Side-chain swaps in a minibinder against a Mucorales Pop8-like protein

The target was a ribonucleases P/MRP subunit Pop8-like domain-containing protein from Mucorales, or possibly one domain of it: MSTTNTSNTKPWFKNLKPIQEWQYLKVKIWSDEELDVNITEVSFRMSIQQALQSIFGQVGASCYVNVLDWNQYRNEGIIKVKQSELTTVWSSMLNHQFLIANKACALDVVSSSAHLISLAQ

The starting design was this 88-residue minibinder: SLKEAKRIDAAANRLYLHAPARLRGIAEDYLRQSEESGGDSELSKYNADVANKILAAIALALPIQKIKLAQNEERHERIREETGETDN

Predicted structure:
């Protein structure tokens, strides 16, 4: 009940959530063959939305996904998701098969953190 | 064409094969961090919770992948019957 006496923990636990409500994922688009085109942030965002919709329908489409960064040279982005929806978002991306310029692509979560700074590298 | 459809599906399957192993590695890192945190701290509980959610995502994704692989094979057979095309 009370968490005020835990000096070696962050006071946020006393409120029982908001700080650990989010998870940040570094997500890479893998392709089987080298792509002739640059993948845009819009295409990256749409691939995640399509994964959610195709696997879980309306439940997936209601999940919060915010693309915070997209690096077109590494084909990597950082997304913000709810920790409560982490399994849904992650499993959707694992199963999503799609094409860019008629070449097979997939979404791969390469790292994860509760803190955005730890993924900036 | 059947050859093109098989090429695309095979490429996608190769990409899918490595993702569960990478995710297990991430989950194992979270479990290790949970153990290093003393096991009963809020940080330890957070790390274990994230690891369990990742493992649940893998467990959910694997049977779906099997269904997709079977559907791909059925689609290849339909194309073969409709076009007379063969592998290779």
């Amino acid at each position: 009940m009370s968490t005020t006496n835990t000096s070696n923990t962050k006071p946020w636990f006393k409120n029982l959530k908001p700080i650990q409500e989010w998870q940040y994922l570094k997500v890479k688009i893998w392709s089987d063959e080298e792509l002739d085109v640059n993948i845009t942030e819009v295409s990256f965002r749409m691939s995640i939305q399509q994964a959610l919709q195709s696997i879980f329908g309306q439940v997936g489409a209601s999940c919060y996904v915010n693309v915070l960064d997209w690096n077109q040279y590494r084909n990597e982005g950082i997304i913000k998701v709810k920790q409560s929806e982490l399994t849904t978002v992650w499993s959707s991306m694992l199963n999503h098969q799609f094409l860019i310029a008629n070449k097979a692509c997939a979404l791969d979560v390469v790292s994860s953190s509760a803190h955005l700074i730890s993924l900036a590298q | 064409s059947l050859k093109e459809a098989k090429r695309i599906d095979a490429a996608a399957n190769r990409l899918y094969l490595h993702a569960p192993a990478r995710l297990r590695g991430i989950a194992e890192d979270y479990l290790r961090q949970s153990e290093e945190s003393g096991g009963d701290s809020e940080l330890s509980k957070y790390n274990a919770d994230v690891a369990n959610k990742i493992l649940a995502a893998i467990a959910l994704a694997l049977p779906i992948q099997k269904i997709k692989l079977a559907q791909n094979e059925e689609r290849h057979e339909r194309i073969r019957e409709e076009t007379g095309e063969t592998d290779n």

Let's begin with the site. The binder's first helix crossed the target's strands, around W30, A106 and D108, and reached loop residues including the acidic D32 and E33. Its second helix ran along a helical stretch of the target bearing T87, W90, S91 and L94.

All structures and outcomes here were computed, and none was measured in a lab. Each variant was compared with the best design up to that point, which we'll call the baseline.

1. Against the baseline, the I54K variant lost on predicted affinity. The isoleucine, in the binder's second helix, had rested against target W90, and with lysine there the complex could not be modelled with confidence. A charged group was probably a poor substitute for a branched hydrocarbon beside that aromatic ring.

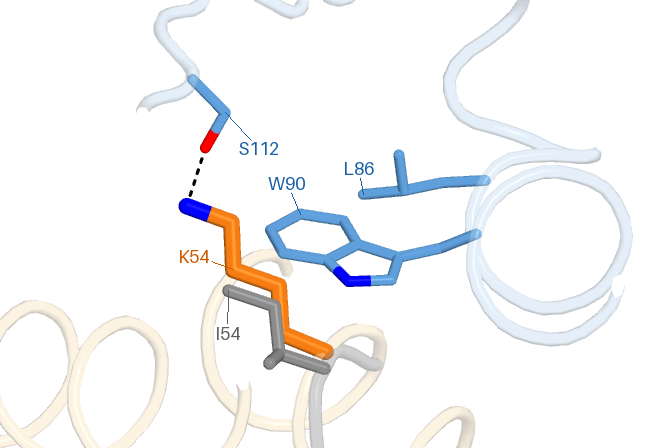
The I54K swap near target L86, W90 and S112, with the old side chain in gray, the new one in orange and the target's residues in blue. Only one of the repeated predictions is pictured each time, with dashes for its possible hydrogen bonds; the text goes by what most predictions agree on, which may be fewer bonds.

2. Given E42F, the binder was expected to bind the target about as well as before. The glutamate, in the second helix, had no steady partner on the target. Phenylalanine reached target I19, while binder L23 lost its contact with target W90. The gain and loss may have cancelled, and the swap was not kept.

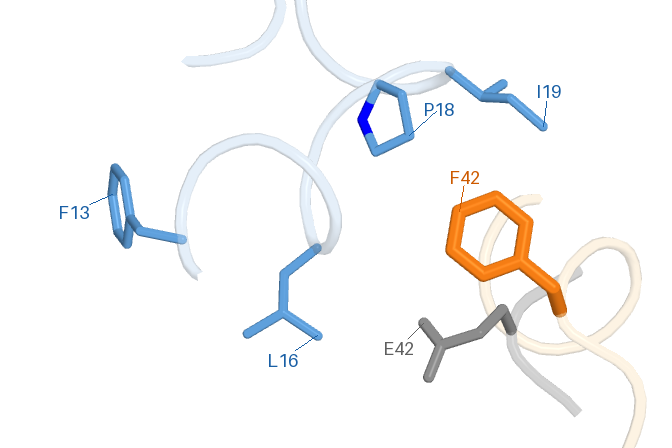
The E42F swap, shown with target F13, L16, P18 and I19.

3. Relative to the baseline, K53S made the modelled interaction neither stronger nor weaker. Serine gave up this second-helix lysine's hydrogen bond to the backbone of target Q83, but still touched target L86 and bonded through its own backbone to target T87. Elsewhere, binder Y30 gained a hydrogen bond to target S112, and binder A57 lost touch with target T87. The long side chain seemed dispensable, though the baseline retained it.

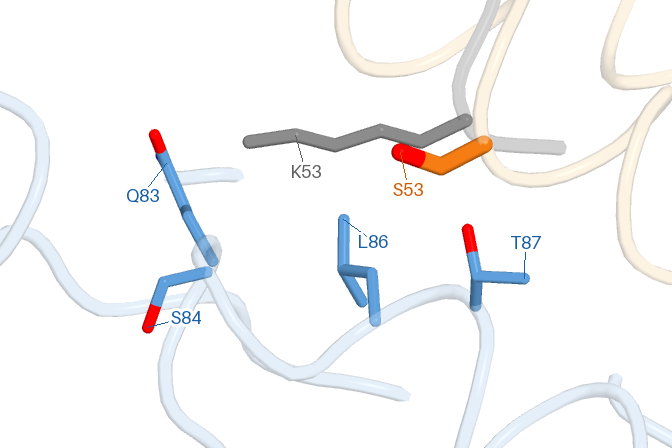
The K53S swap beside target Q83, S84, L86 and T87.

4. Predicted binding after H18Y was about the same. The histidine, in the first helix, had only grazed target W30 and D108, and tyrosine found no lasting contact. With apparently little lost and nothing gained from the larger ring, histidine stayed.

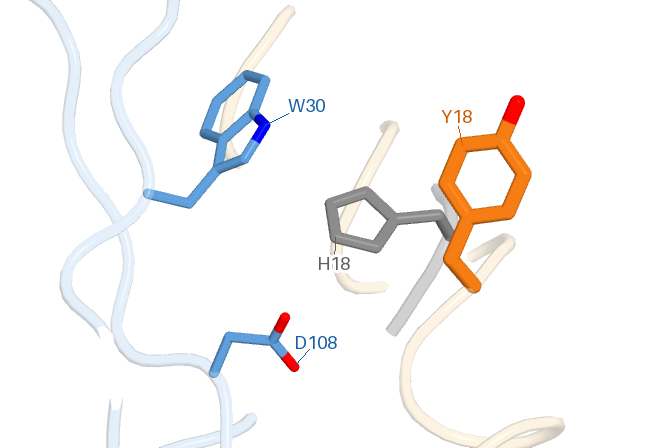
The H18Y swap, shown with target W30 and D108.

5. The A57L variant lost to the baseline on computed affinity. This second-helix alanine had nestled against target T87, W90 and S91, and leucine left the binder without a reliable placement. The likely reason was crowding, since a space that suits a methyl group may not admit three more carbons.

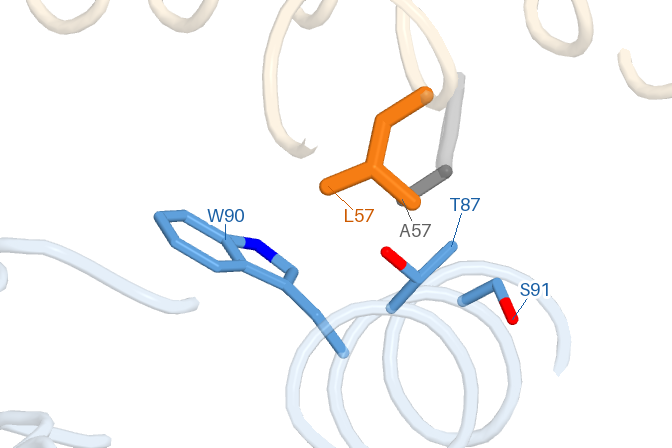
The A57L swap among target T87, W90 and S91.

6. With Y30K, the binder was predicted to bind the target worse. From the first helix, tyrosine had hydrogen-bonded to target Q23 and the backbone of target S112. The lysine variant gave no trustworthy complex. Lysine can donate hydrogen bonds too, but its flexible chain presumably could not stand in for a hydroxyl held out on a rigid ring.

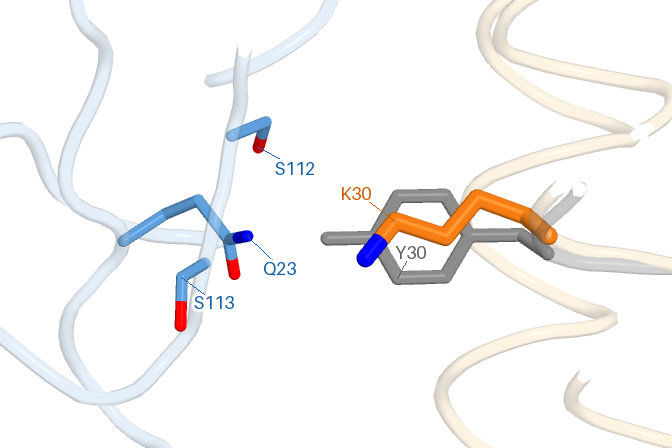
The Y30K variant laid onto the earlier design's pose, with target Q23, S112 and S113.

7. Relative to the baseline, A57Q made the computed interaction weaker. Alanine's fit against target T87, W90 and S91 again gave way to an uncertain arrangement. Polar glutamine had now fared like nonpolar leucine, which pointed to size as the shared problem. The starting design remained the baseline.

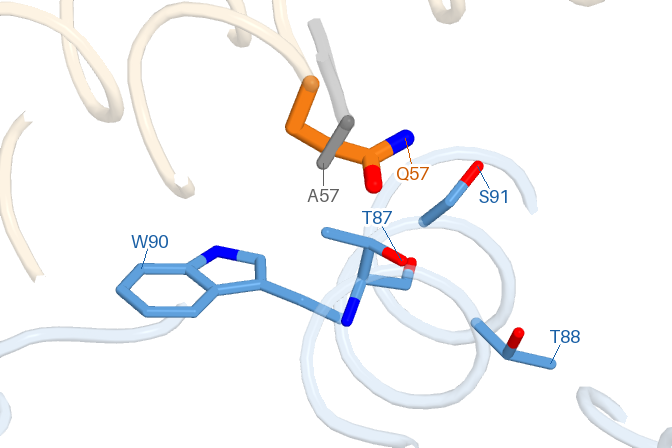
The A57Q swap among target T87, T88, W90 and S91.

8. Modelled binding after L15E was essentially unchanged. The first-helix leucine had lain across target W30, S31, C105 and A106. Of these, glutamate kept only A106, and it sat near the like charge of target D108. Binder R14 also lost its salt bridge to target D32. These changes looked costly, so the contacts did not explain the tie. Leucine stayed.

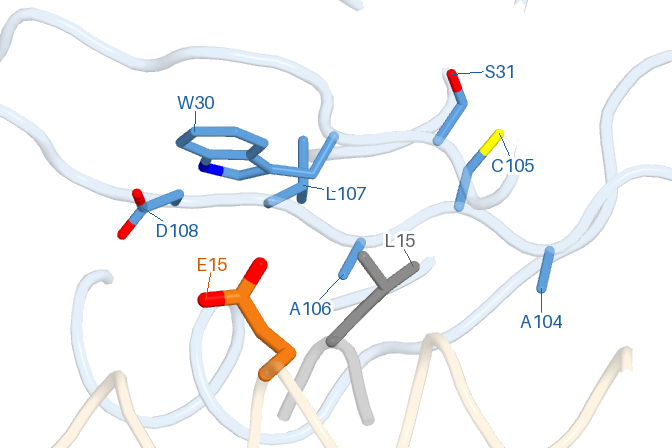
The L15E swap with nearby target residues, including W30, S31, A106 and D108.

9. Against the baseline, the L60I variant won on predicted affinity. Leucine, in the second helix, had touched target F56 and S91. Isoleucine kept only the latter, while binder L15 picked up target A104. Branching closer to the backbone may have let the helices settle differently, though the local contacts offered no clear explanation. The swap was carried forward.

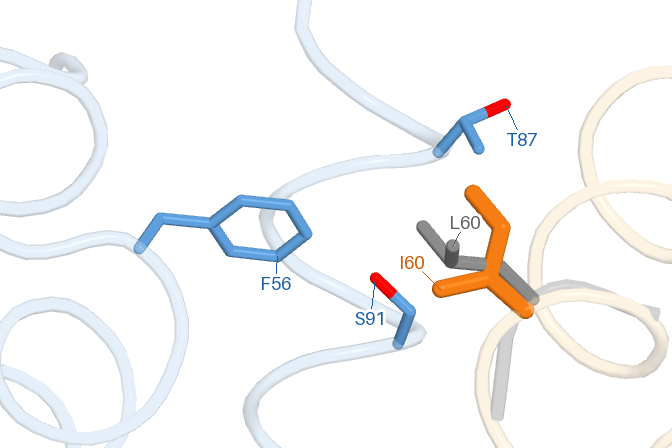
The L60I swap near target F56, T87 and S91.

10. Given Y16F, the binder was expected to bind the target better. In the current baseline, this first-helix tyrosine lay against target H96, Q97 and A106 and hydrogen-bonded to the backbones of the first two. Phenylalanine leaned on target L94 instead, and the backbone of binder A61 gained a hydrogen bond to target N95. Removing the hydroxyl perhaps freed the ring to take a more hydrophobic seat. This variant became the baseline.

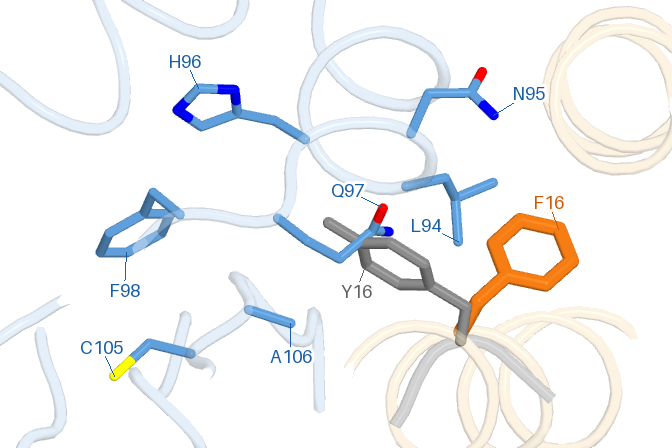
The Y16F swap with surrounding target residues, including L94, N95, H96, Q97 and A106.

11. Relative to the baseline, A19S made the predicted interaction far weaker. The first-helix alanine had only brushed target L94 and D108, yet with serine no dependable docking emerged. A hydroxyl may have been hard to satisfy there, and serine favors helices less than alanine does, but such light contacts did not account for so large a loss. Alanine was retained.

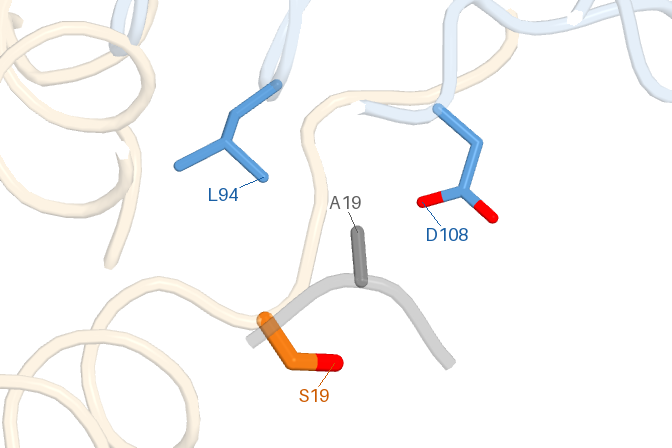
The A19S variant laid onto the earlier design's pose, with target L94 and D108.

12. Computed binding after R7T was far weaker. Arginine had reached from the first helix to form a salt bridge with target E33 and a hydrogen bond to the backbone of target N102. Short, neutral threonine scarcely reached target D32 and E33. This acidic loop apparently called for length and positive charge, and arginine stayed.

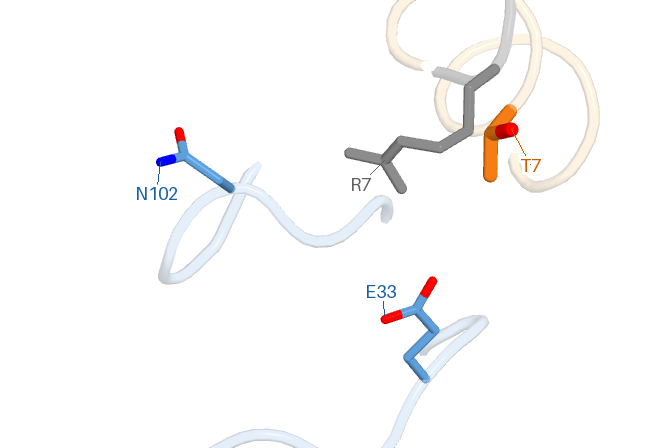
The R7T swap beside target E33 and N102.

13. The E35I variant fell behind the baseline on modelled affinity. Neither residue at this first-helix position made steady contact with the target, so the interface gave no explanation. An effect on the binder's own fold was one possibility. The swap was dropped.

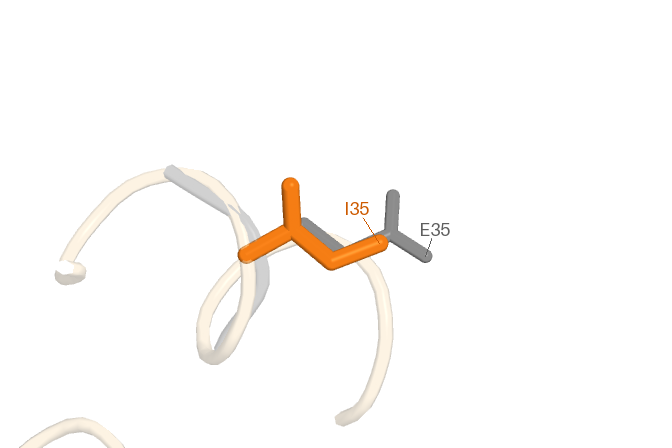
The E35I swap, with no target residue close enough to be drawn.

14. With I8V, the binder was predicted to bind the target much as before. Both side chains met target L99 from the first helix, so being one carbon shorter seemed to matter little to this hydrophobic contact. The baseline kept isoleucine.

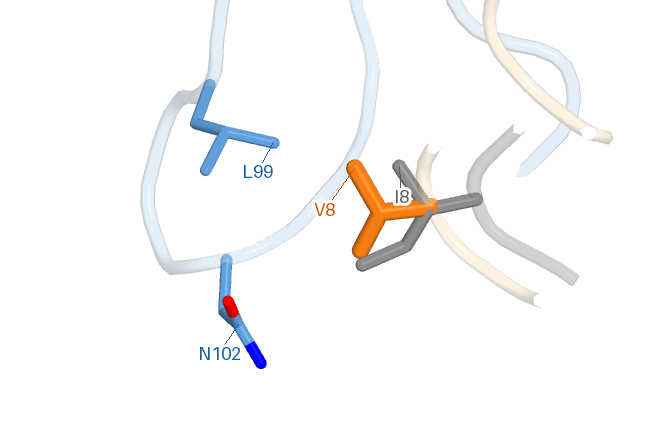
The I8V swap near target L99 and N102.

15. Relative to the baseline, L23S made the modelled interaction stronger. The first-helix leucine had sat against target W90 and L94. Serine still touched that tryptophan and also hydrogen-bonded to it, and binder I26 now met it as well. Meanwhile, binder F16 shifted from target L94 to Q97, and binder A12 traded its packing against target Q97 for a hydrogen bond from its own backbone. Tryptophan offers a ring NH as well as a greasy face, and a small hydroxyl-bearing residue plausibly satisfied the NH while leaving room for a neighbor. The swap joined the baseline.

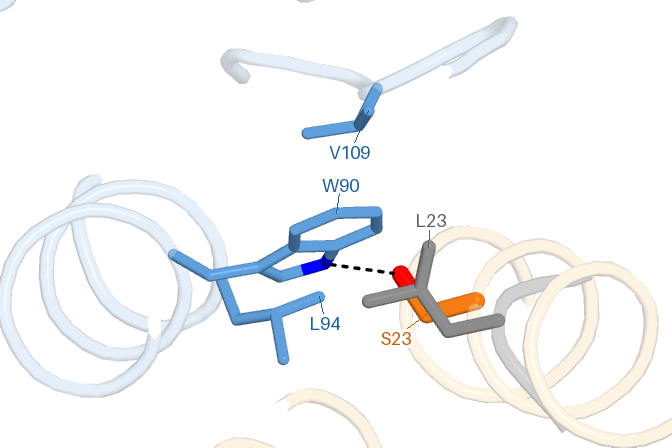
The L23S swap among target W90, L94 and V109.

16. Predicted binding after P20V was stronger. Proline and valine alike only skimmed target L94, but contacts shifted around them. Binder F16 returned from target Q97 to L94, binder A12 went back from hydrogen bonding to packing against target Q97, and binder L15 reached target D32. Binder Q65 lost a hydrogen bond to the backbone of target L94. Proline lacks the backbone NH that helices rely on, so replacing it may have let the first helix sit more comfortably. Valine was kept.

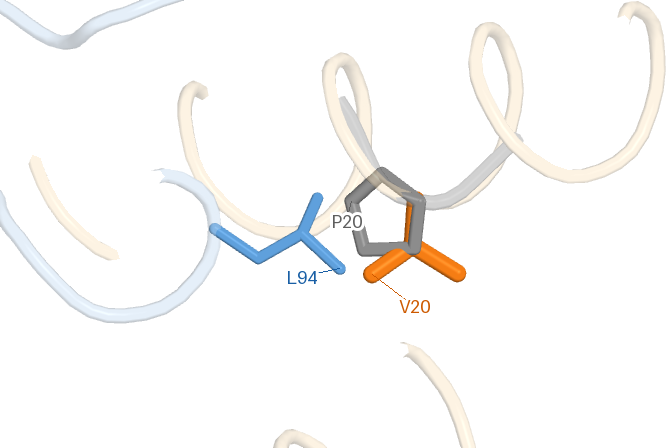
The P20V swap beside target L94.

The best design overall combined L60I, Y16F, L23S and P20V. Its interface was modelled with confidence, and it ranked far above the start in predicted binding.

Its sequence was: SLKEAKRIDAAANRLFLHAVARSRGIAEDYLRQSEESGGDSELSKYNADVANKILAAIAIALPIQKIKLAQNEERHERIREETGETDN

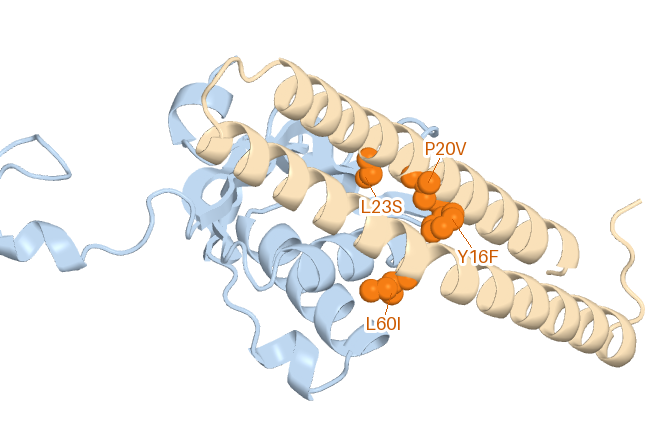
The whole final complex, with the target in pale blue, the binder in pale orange and the side chains that differ from the start as orange spheres.

So what did this target want from a binder? Around target W90, the predictions favored a hydrophobic residue at binder position 54, a very small one at 57, and a small hydrogen-bonding one at 23. Nearby, they preferred phenylalanine to tyrosine at binder position 16, against target L94, and isoleucine to leucine at binder position 60, against target S91. Farther out, they favored the long, positive binder R7 facing target E33, and the hydrogen-bonding binder Y30 facing target Q23 and S112. Within the first helix, they preferred alanine at 19 and valine over proline at 20.

Binder positions 8, 15, 18, 42 and 53 each tolerated the one swap tried. The predictions argued against bulk at binder position 57, lysine at 30 or 54, isoleucine at 35 and, most strongly, serine at 19 or threonine in place of the arginine at 7.